Our target is a PUB domain-containing protein from the Solanaceae, the nightshade family. The site is largely helical, with hydrophobic patches bordered by charged side chains. All the structures and binding effects we'll discuss are computed, and none are measured.

Here is the target: MAATNILLQCGDRGTLLGSAAEAQQHAQEFCHTNYYESQEAIRFIVCYNCGHKCSCETESVIHSRKSGHTEFYDRTAEVTEEAARRNRANIRQMLRVAIDRLDEADTSEGARRQQQQQLGLPSRPVLQEGQSSLTLAAKVEQMAECLRTIQQNSMDDAAKVMQAFNSLRMFVRNIATNPDEEKYRKIRISNTAFQARVGHLRGGIEFLEVCGFERTIGGEHLYMQRENVDSDVLYAAANVLNNAIGNA

And here is our 70-residue starting minibinder: SPSESFESIKNFLKEEISKLSKRLNEDPESVSDDEYLKLIFLEEPFDDLIFFRDVYDTDDVSAFLDFLSS

Backbone model:
């Protein structure tokens, strides 16, 4: 959980909200219309009297004024970064289930899913690792340096760094799990979404180049030829990224 | 169509946020700490969906589901 996230806050209830969509939903449910930017720390505060959960200290103060309840328990120190990461994973899993249900209502999509259930990421052979360890170690160091460069040049925006790391992980994993799919091995450099998350940041394109991407003639794409896909390199990149995401 | 599937997922997310918010207001003890944290940060996976669609120039929701499964 990044302490530098700027949240929206309901001026009537004090609830911290992570996005405009959450604020709109809150407004529809509670008929509250007064929202402002907040840098208040996320807290896990619970009213002993009624169990009302407060996302911050301001919300607990407002609850106390409205309800007359005065006993609160602050569980913020008990909630860990691991629990927050687990909740993000649970949300992504819930979305997967929901998307599968929508696709199953479309009969043509259901047949494709059954055929792909046996595909998985292959185990890394020990002999393959030993044969390329010197070159791989150098690439791992280059990958780590690219990520440090991203962090150092965006020190005031931890959310942007996390977004970049997650985007790089997406590129790596999509190739590792689908090495024959050309769409995952081709990135248009001028793509505005790519530039905003990765290409604009020093180190972003360089990380992908260490993974095996090359600039095409004319400079329009990053492209990884099928024969250049190296699963040892991609697994190492995923591990470097996972470590950086977990330590941020 | 893929654009209709995208809108359906968007509407589903809005509905799940609304349901969880209602439970929190009406019966806060039934909402676990994990569900409470989920309510605060439900928008993050939606932003990843938009990025996936834009960067790969595809409406293939099944490919996005495979990305999320890790």
């Amino acid at each position: 959980m990044a302490a530098t996230n700027i949240l929206l806050q309901c001026g009537d209830r004090g609830t911290l909200l992570g996005s405009a969509a959450e604020a709109q939903q809150h407004a529809q449910e509670f008929c509250h219309t007064n929202y402002y930017e907040s840098q208040e720390a996320i807290r896990f505060i619970v009213c002993y009297n009624c169990g009302h959960k407060c996302s911050c200290e301001t919300e607990s103060v407002i609850h106390s004024r409205k309800s007359g309840h005065t006993e609160f328990y602050d569980r913020t120190a008990e909630v860990t970064e691991e629990a927050a990461r687990r909740n993000r994973a649970n949300i992504r899993q819930m979305l997967r289930v929901a998307i599968d249900r929508l696709d199953e209502a479309d009969t043509s999509e259901g047949a494709r899913r059954q055929q792909q259930q046996q595909l998985g990421l292959p185990s890394r052979p020990v002999l393959q690792e030993g044969q390329s360890s010197l070159t791989l170690a150098a690439k791992v160091e280059q990958m780590a340096e690219c990520l440090r460069t991203i962090q150092q040049n965006s020190m005031d925006d931890a959310a942007k760094v996390m977004q970049a790391f997650n985007s790089l992980r997406m590129f790596v994993r999509n190739i590792a799990t689908n090495p024959d799919e050309e769409k995952y091995r081709k990135i248009r450099i001028s793509n505005t979404a790519f530039q905003a998350r990765v290409g604009h940041l020093r180190g972003g394109i360089e990380f992908l180049e260490v993974c095996g991407f090359e600039r095409t003639i004319g400079g329009e794409h990053l492209y990884m030829q099928r024969e250049n896909v190296d699963s040892d390199v991609l697994y190492a990149a995923a591990n470097v990224l996972n470590n950086a995401i977990g330590n941020a | 169509s893929p654009s209709e599937s995208f809108e359906s997922i968007k509407n589903f997310l809005k509905e799940e946020i609304s349901k969880l918010s209602k439970r929190l207001n009406e019966d806060p003890e039934s909402v676990s700490d994990d569900e409470y944290l989920k309510l605060i940060f439900l928008e993050e996976p939606f932003d990843d969906l938009i990025f996936f669609r834009d960067v790969y120039d595809t409406d293939d929701v099944s490919a996005f589901l495979d990305f999320l499964s890790s």

The binder covers one patch around target Ile91, Met94 and Leu95, and another around target Met170 and Phe171. We compare each variant with the reference, the best design so far, beginning with this one.

## Variant 1

With I9Y+V31E+K38W, predicted binding deteriorates. In the reference, binder Ile9 rests on target Ile99, Lys38 on target Met94, and Val31's backbone hydrogen-bonds to target Lys53. Two bulky rings may crowd those spots, but the variant has no reliable pose to check. We keep the starting design.

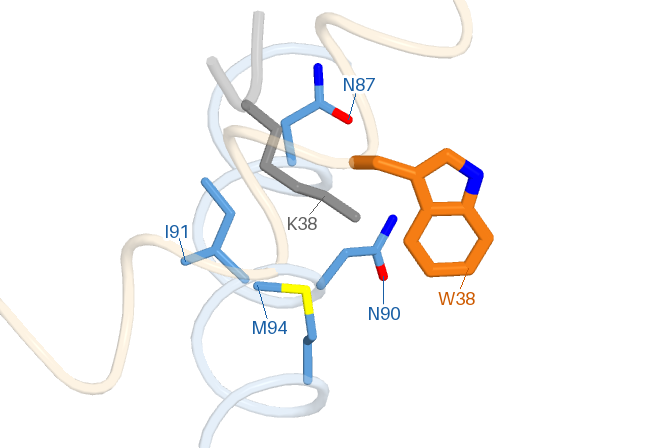
K38W overlaid on the reference pose, with the old side chain gray, the new one orange, and target Asn87, Ile91 and Met94 blue. In every panel, a dashed line is a polar contact in that particular model; the discussion ignores those that don't recur across predictions.

## Variant 2

E43K+L68F is flagged for a large predicted affinity gain. Binder Glu43 hardly reaches the target. In a shifted pose, Lys43 lies against target Leu7 and Ile42 and hydrogen-bonds to Ser38 and the Glu40 backbone. Binder Phe68 keeps leucine's contact with target Arg92 and adds Ile91 and Leu95. Either the new hydrogen-bond donor or the broader ring could help, and both enter the reference.

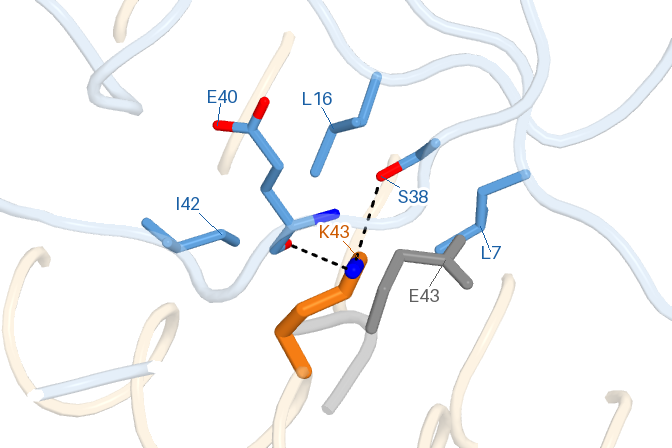
E43K near target Leu7, Ser38, Glu40 and Ile42, with the old binder overlaid on the new pose.

## Variant 3

Grafting S8L+N25D+K38F onto the reference greatly loosens its predicted grip. Beforehand, binder Ser8 touches target Leu102, Asn25 meets target Arg13 and Thr15, and Lys38 meets target Met94. The substitutions look chemically reasonable, so these contacts don't explain the loss, and no dependable pose emerges. We discard them.

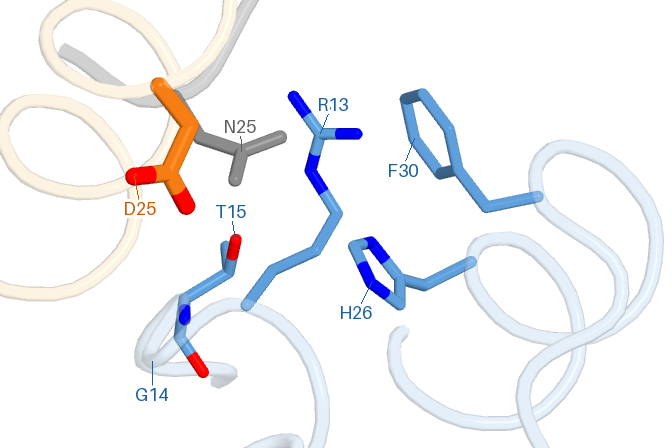
N25D overlaid on the reference pose, beside target Arg13 and Thr15.

## Variant 4

The D66N+F67Y variant is expected to bind far less tightly. Binder position 66 only grazes the target either way. Binder Phe67, however, nestles against target Arg169, Met170 and Arg173, while Tyr67 merely brushes target Asn166 and Arg173. Perhaps the added hydroxyl fits poorly, though the lost charge could also matter. The reference stays.

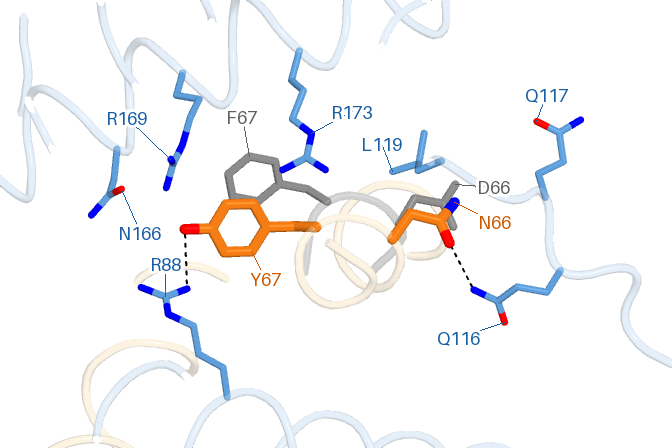
D66N+F67Y with target Gln117, Asn166, Arg169 and Arg173.

## Variant 5

The S1L+S18I+F52N variant's computed affinity falls sharply. Binder Ser1 has no steady partner, but Ser18 hydrogen-bonds to target Glu22, and Phe52 covers target Met170 and Tyr184. Isoleucine lacks serine's hydroxyl, and asparagine offers little nonpolar surface. Without a trustworthy pose, both remain suspects, and we keep nothing.

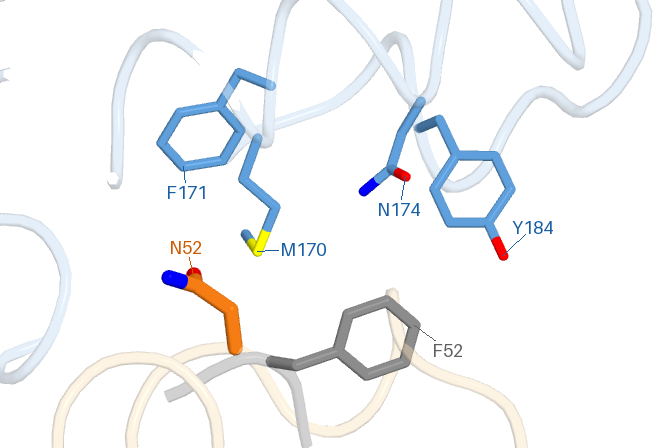
F52N overlaid on the reference pose, near target Met170 and Tyr184.

## Variant 6

For S5R+F12T, predicted binding persists about unchanged. Binder Ser5 only skims target Leu102, whereas Arg5 contacts target Ile99 and Leu102 and forms a salt bridge with Asp103. Binder Thr12 retains phenylalanine's partners, target Met94 and Leu95. Losses elsewhere, including binder Lys22's salt bridge to target Glu22, may cancel the gains. The reference stands.

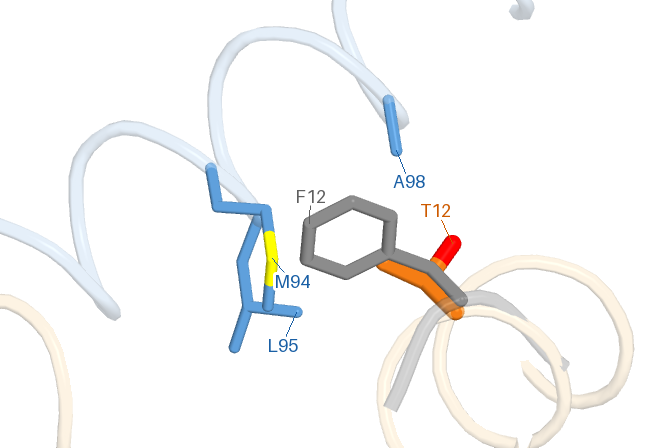
F12T facing target Met94, Leu95 and Ala98.

## Variant 7

K14L+E44R+F46W is flagged for a large predicted affinity loss. In the reference, binder Lys14 hydrogen-bonds to the target backbone, Glu44 pairs with target Arg88, and Phe46 touches target Ile6 and Leu7. The variant can't be placed reliably, but a lost donor, charge repulsion or added bulk could each hurt. We leave it behind.

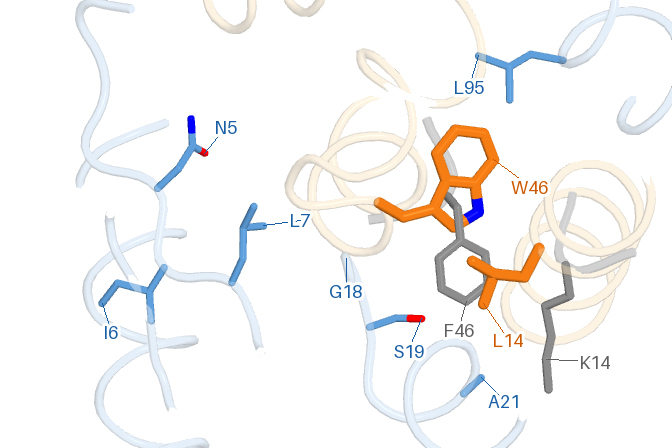
K14L+F46W with target Ile6, Leu7 and Gly18.

## Variant 8

Adding L13M+D66P greatly weakens the modelled grip. Binder Leu13 sits against target Leu95, while Asp66 scarcely reaches target Arg112. Proline lacks the backbone hydrogen-bond donor a helix uses, so it may disturb the binder's third helix, though we have no credible pose to confirm that. Neither mutation is kept.

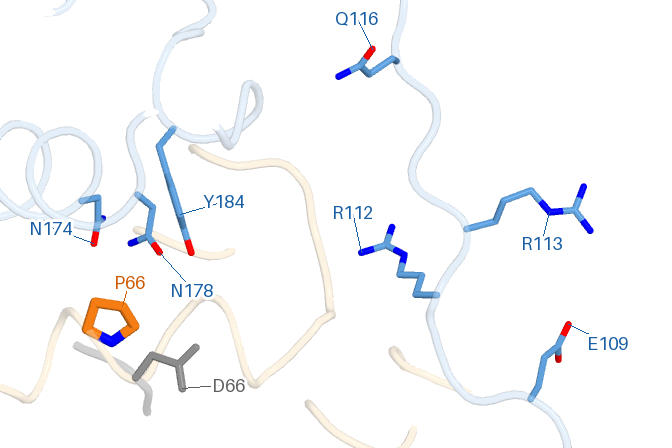
D66P near target Arg112, Arg113 and Gln116.

## Variant 9

We expect L13I+F51Q to bind much less tightly than the reference. Binder position 13 still touches target Leu95. But binder Phe51 fills a pocket of target Ser167, Met170, Phe171, Ala193 and Arg197, where Gln51 offers just a hydrogen bond to that arginine. Lost aromatic packing is the likelier cause, and the reference holds.

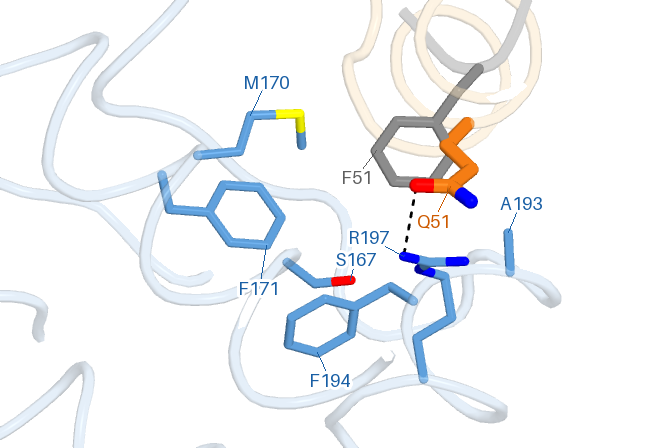
F51Q among target Ser167, Met170, Phe171, Ala193 and Arg197.

## Variant 10

The E7L+K38F+F68L variant's predicted affinity increases. Binder position 7 has no steady contact either way, Phe38 takes over lysine's contact with target Met94, and Leu68 keeps only target Arg92. Elsewhere, binder Leu37 and Ile40 gain packing against target Phe44.

A ring plausibly suits methionine, though K38F also appears in the unfavorable third variant and is never tested alone. Phe68, meanwhile, seems dispensable. This becomes our reference.

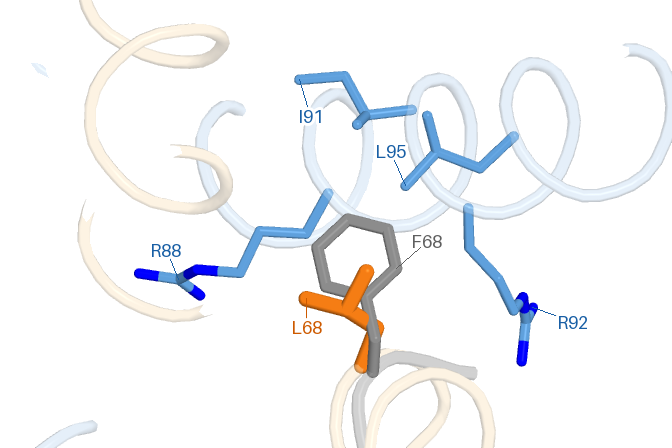
F68L beside target Ile91, Arg92 and Leu95.

## Variant 11

With S21I+L37W+I50S, predicted binding deteriorates badly. In the reference, binder Ser21 hydrogen-bonds to target Leu16's backbone, Leu37 touches target Phe44, and Ile50 touches target Asn5. A missing hydroxyl, an oversized ring or reduced packing might be responsible, but the new pose is too uncertain to say. We carry none forward.

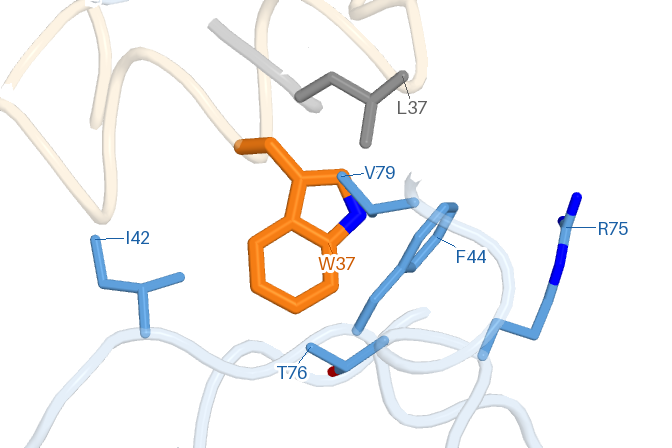
L37W overlaid on the reference pose, near target Ile42, Phe44 and Val79.

## Variant 12

The flag on K43E+P45E is a predicted affinity loss. Binder Lys43 packs against the target and hydrogen-bonds to its Ser38 and Glu40, while binder Pro45 rests on target Ile91. The pose shifts, and neither glutamate finds a steady partner. Negative charge probably suits neither a backbone carbonyl nor a hydrophobic patch. We retain the reference.

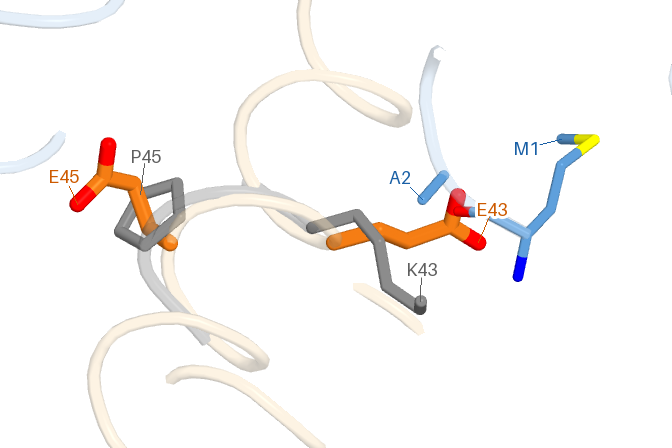
K43E+P45E with target Met1 and Ala2, the old binder overlaid on the new pose.

## Variant 13

Grafting on E26N+D48Y+F52M loosens the predicted grip severely. As the pose shifts, binder position 26 leaves target Phe30, and position 52 keeps target Tyr184 but loses Met170. Binder Tyr48 reaches target Met170 and Asn174, but aspartate's salt bridge with target Arg197 is gone. That may be the costly trade. The reference is unchanged.

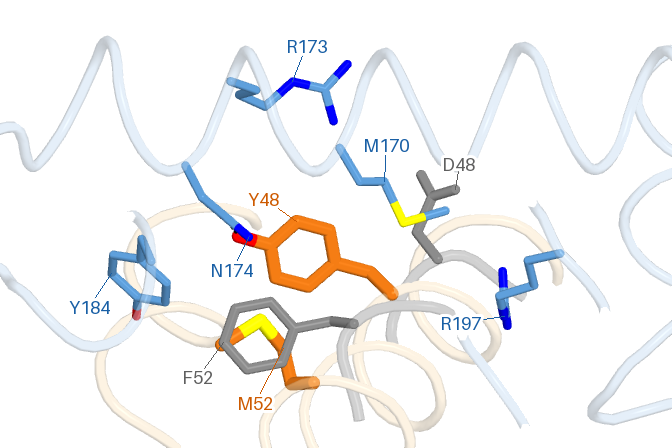
D48Y+F52M with target Met170, Asn174, Tyr184 and Arg197.

## Variant 14

N25D+D47P+F67Y is expected to bind far more weakly. Beforehand, binder Asn25 hydrogen-bonds to target Arg13 and Thr15, binder Asp47's backbone bonds to target Arg197, and binder Phe67 sits by target Met170. No convincing pose results. Proline may distort the second helix, and both other mutations appear in earlier losses, though never alone. We set all three aside.

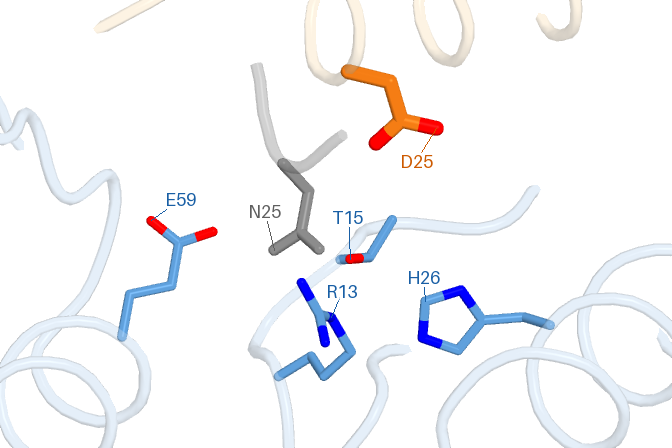
N25D overlaid on the reference pose, with target Arg13, Thr15 and His26.

## Variant 15

The L37E+P45A+D47N variant's computed affinity rises. Binder position 37 swaps packing against target Phe44 for a hydrogen bond to target Asn87. Binder Ala45 keeps proline's contact with target Ile91 and may suit the helix better. Binder Asn47 retains the backbone bond to target Arg197, touches target Ile42 and bonds to target Glu40's backbone, plausibly because an amide can donate where aspartate cannot. The pose also shifts, so we can't apportion credit. All three join the reference.

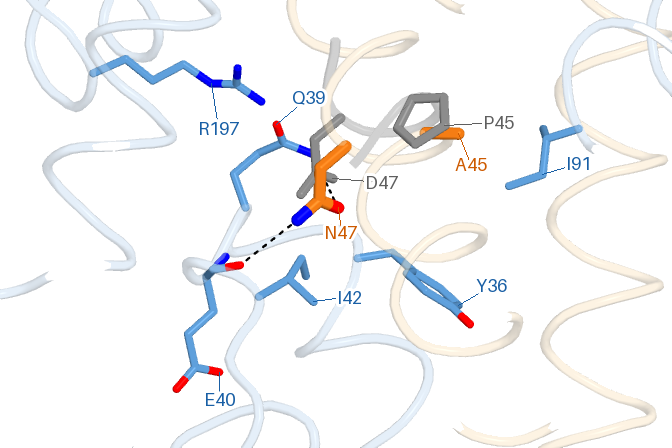
P45A+D47N with target Glu40, Ile42, Ile91 and Arg197.

## Variant 16

For F52M, predicted binding improves. Binder Met52 keeps target Met170 and gives up Tyr184, while binder Asp48, Phe51 and Asp66 gain contacts with target Met170, Gln39 and Arg173, respectively. Some other contacts disappear, but a flexible hydrophobic chain may let its neighbors settle. Here the mutation stands alone, suggesting that the loss in variant 13 comes from its companions or its background. We adopt it.

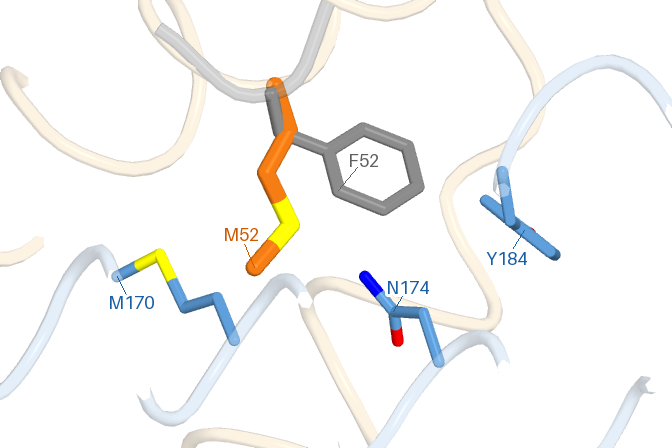
F52M beside target Met170, Asn174 and Tyr184.

## What this target wants

Our best design carries E7L+L37E+K38F+E43K+P45A+D47N+F52M. It is predicted to bind far better than the start, with a confidently modelled interface.

Here is its sequence: SPSESFLSIKNFLKEEISKLSKRLNEDPESVSDDEYEFLIFLKEAFNDLIFMRDVYDTDDVSAFLDFLSS

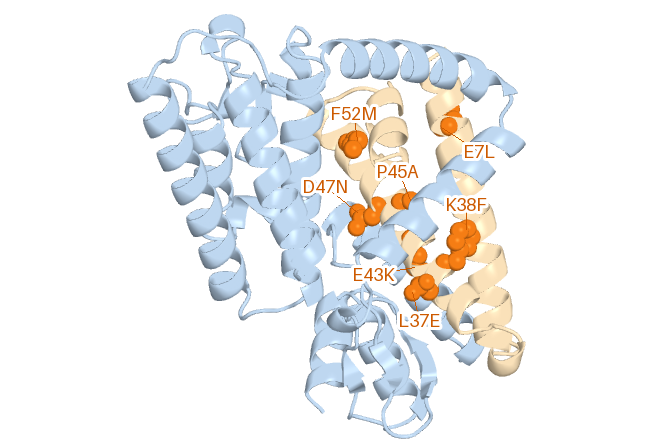
The whole final complex, with the target pale blue, the binder pale orange, and side chains that differ from the start as orange spheres.

So what do the predictions favor? First, hydrophobic cover for both patches. Around target Met170 and Phe171, that means aromatic binder residues Phe51, Tyr56 and Phe67, with flexible Met52 alongside. Along target Ile91, Met94 and Leu95, it means binder Ile9, Phe12, Phe38, Leu42 and the small Ala45. Binder Tyr36 and Ile40 also cover target Phe44.

Second, they favor matched polar partners. In the final model, binder Asp33, Glu37, Asp48, Asp60 and Asp66 meet target lysines and arginines, binder Lys43 now pairs with target Glu59, and binder Asn47 hydrogen-bonds to target Gln39.

The cautions are less certain, because they come from combined mutations. On the binder, the predictions favor avoiding polar replacements at 51 and 52, tyrosine at 48 or 67, glutamate at 43 or 45, and new prolines within helices.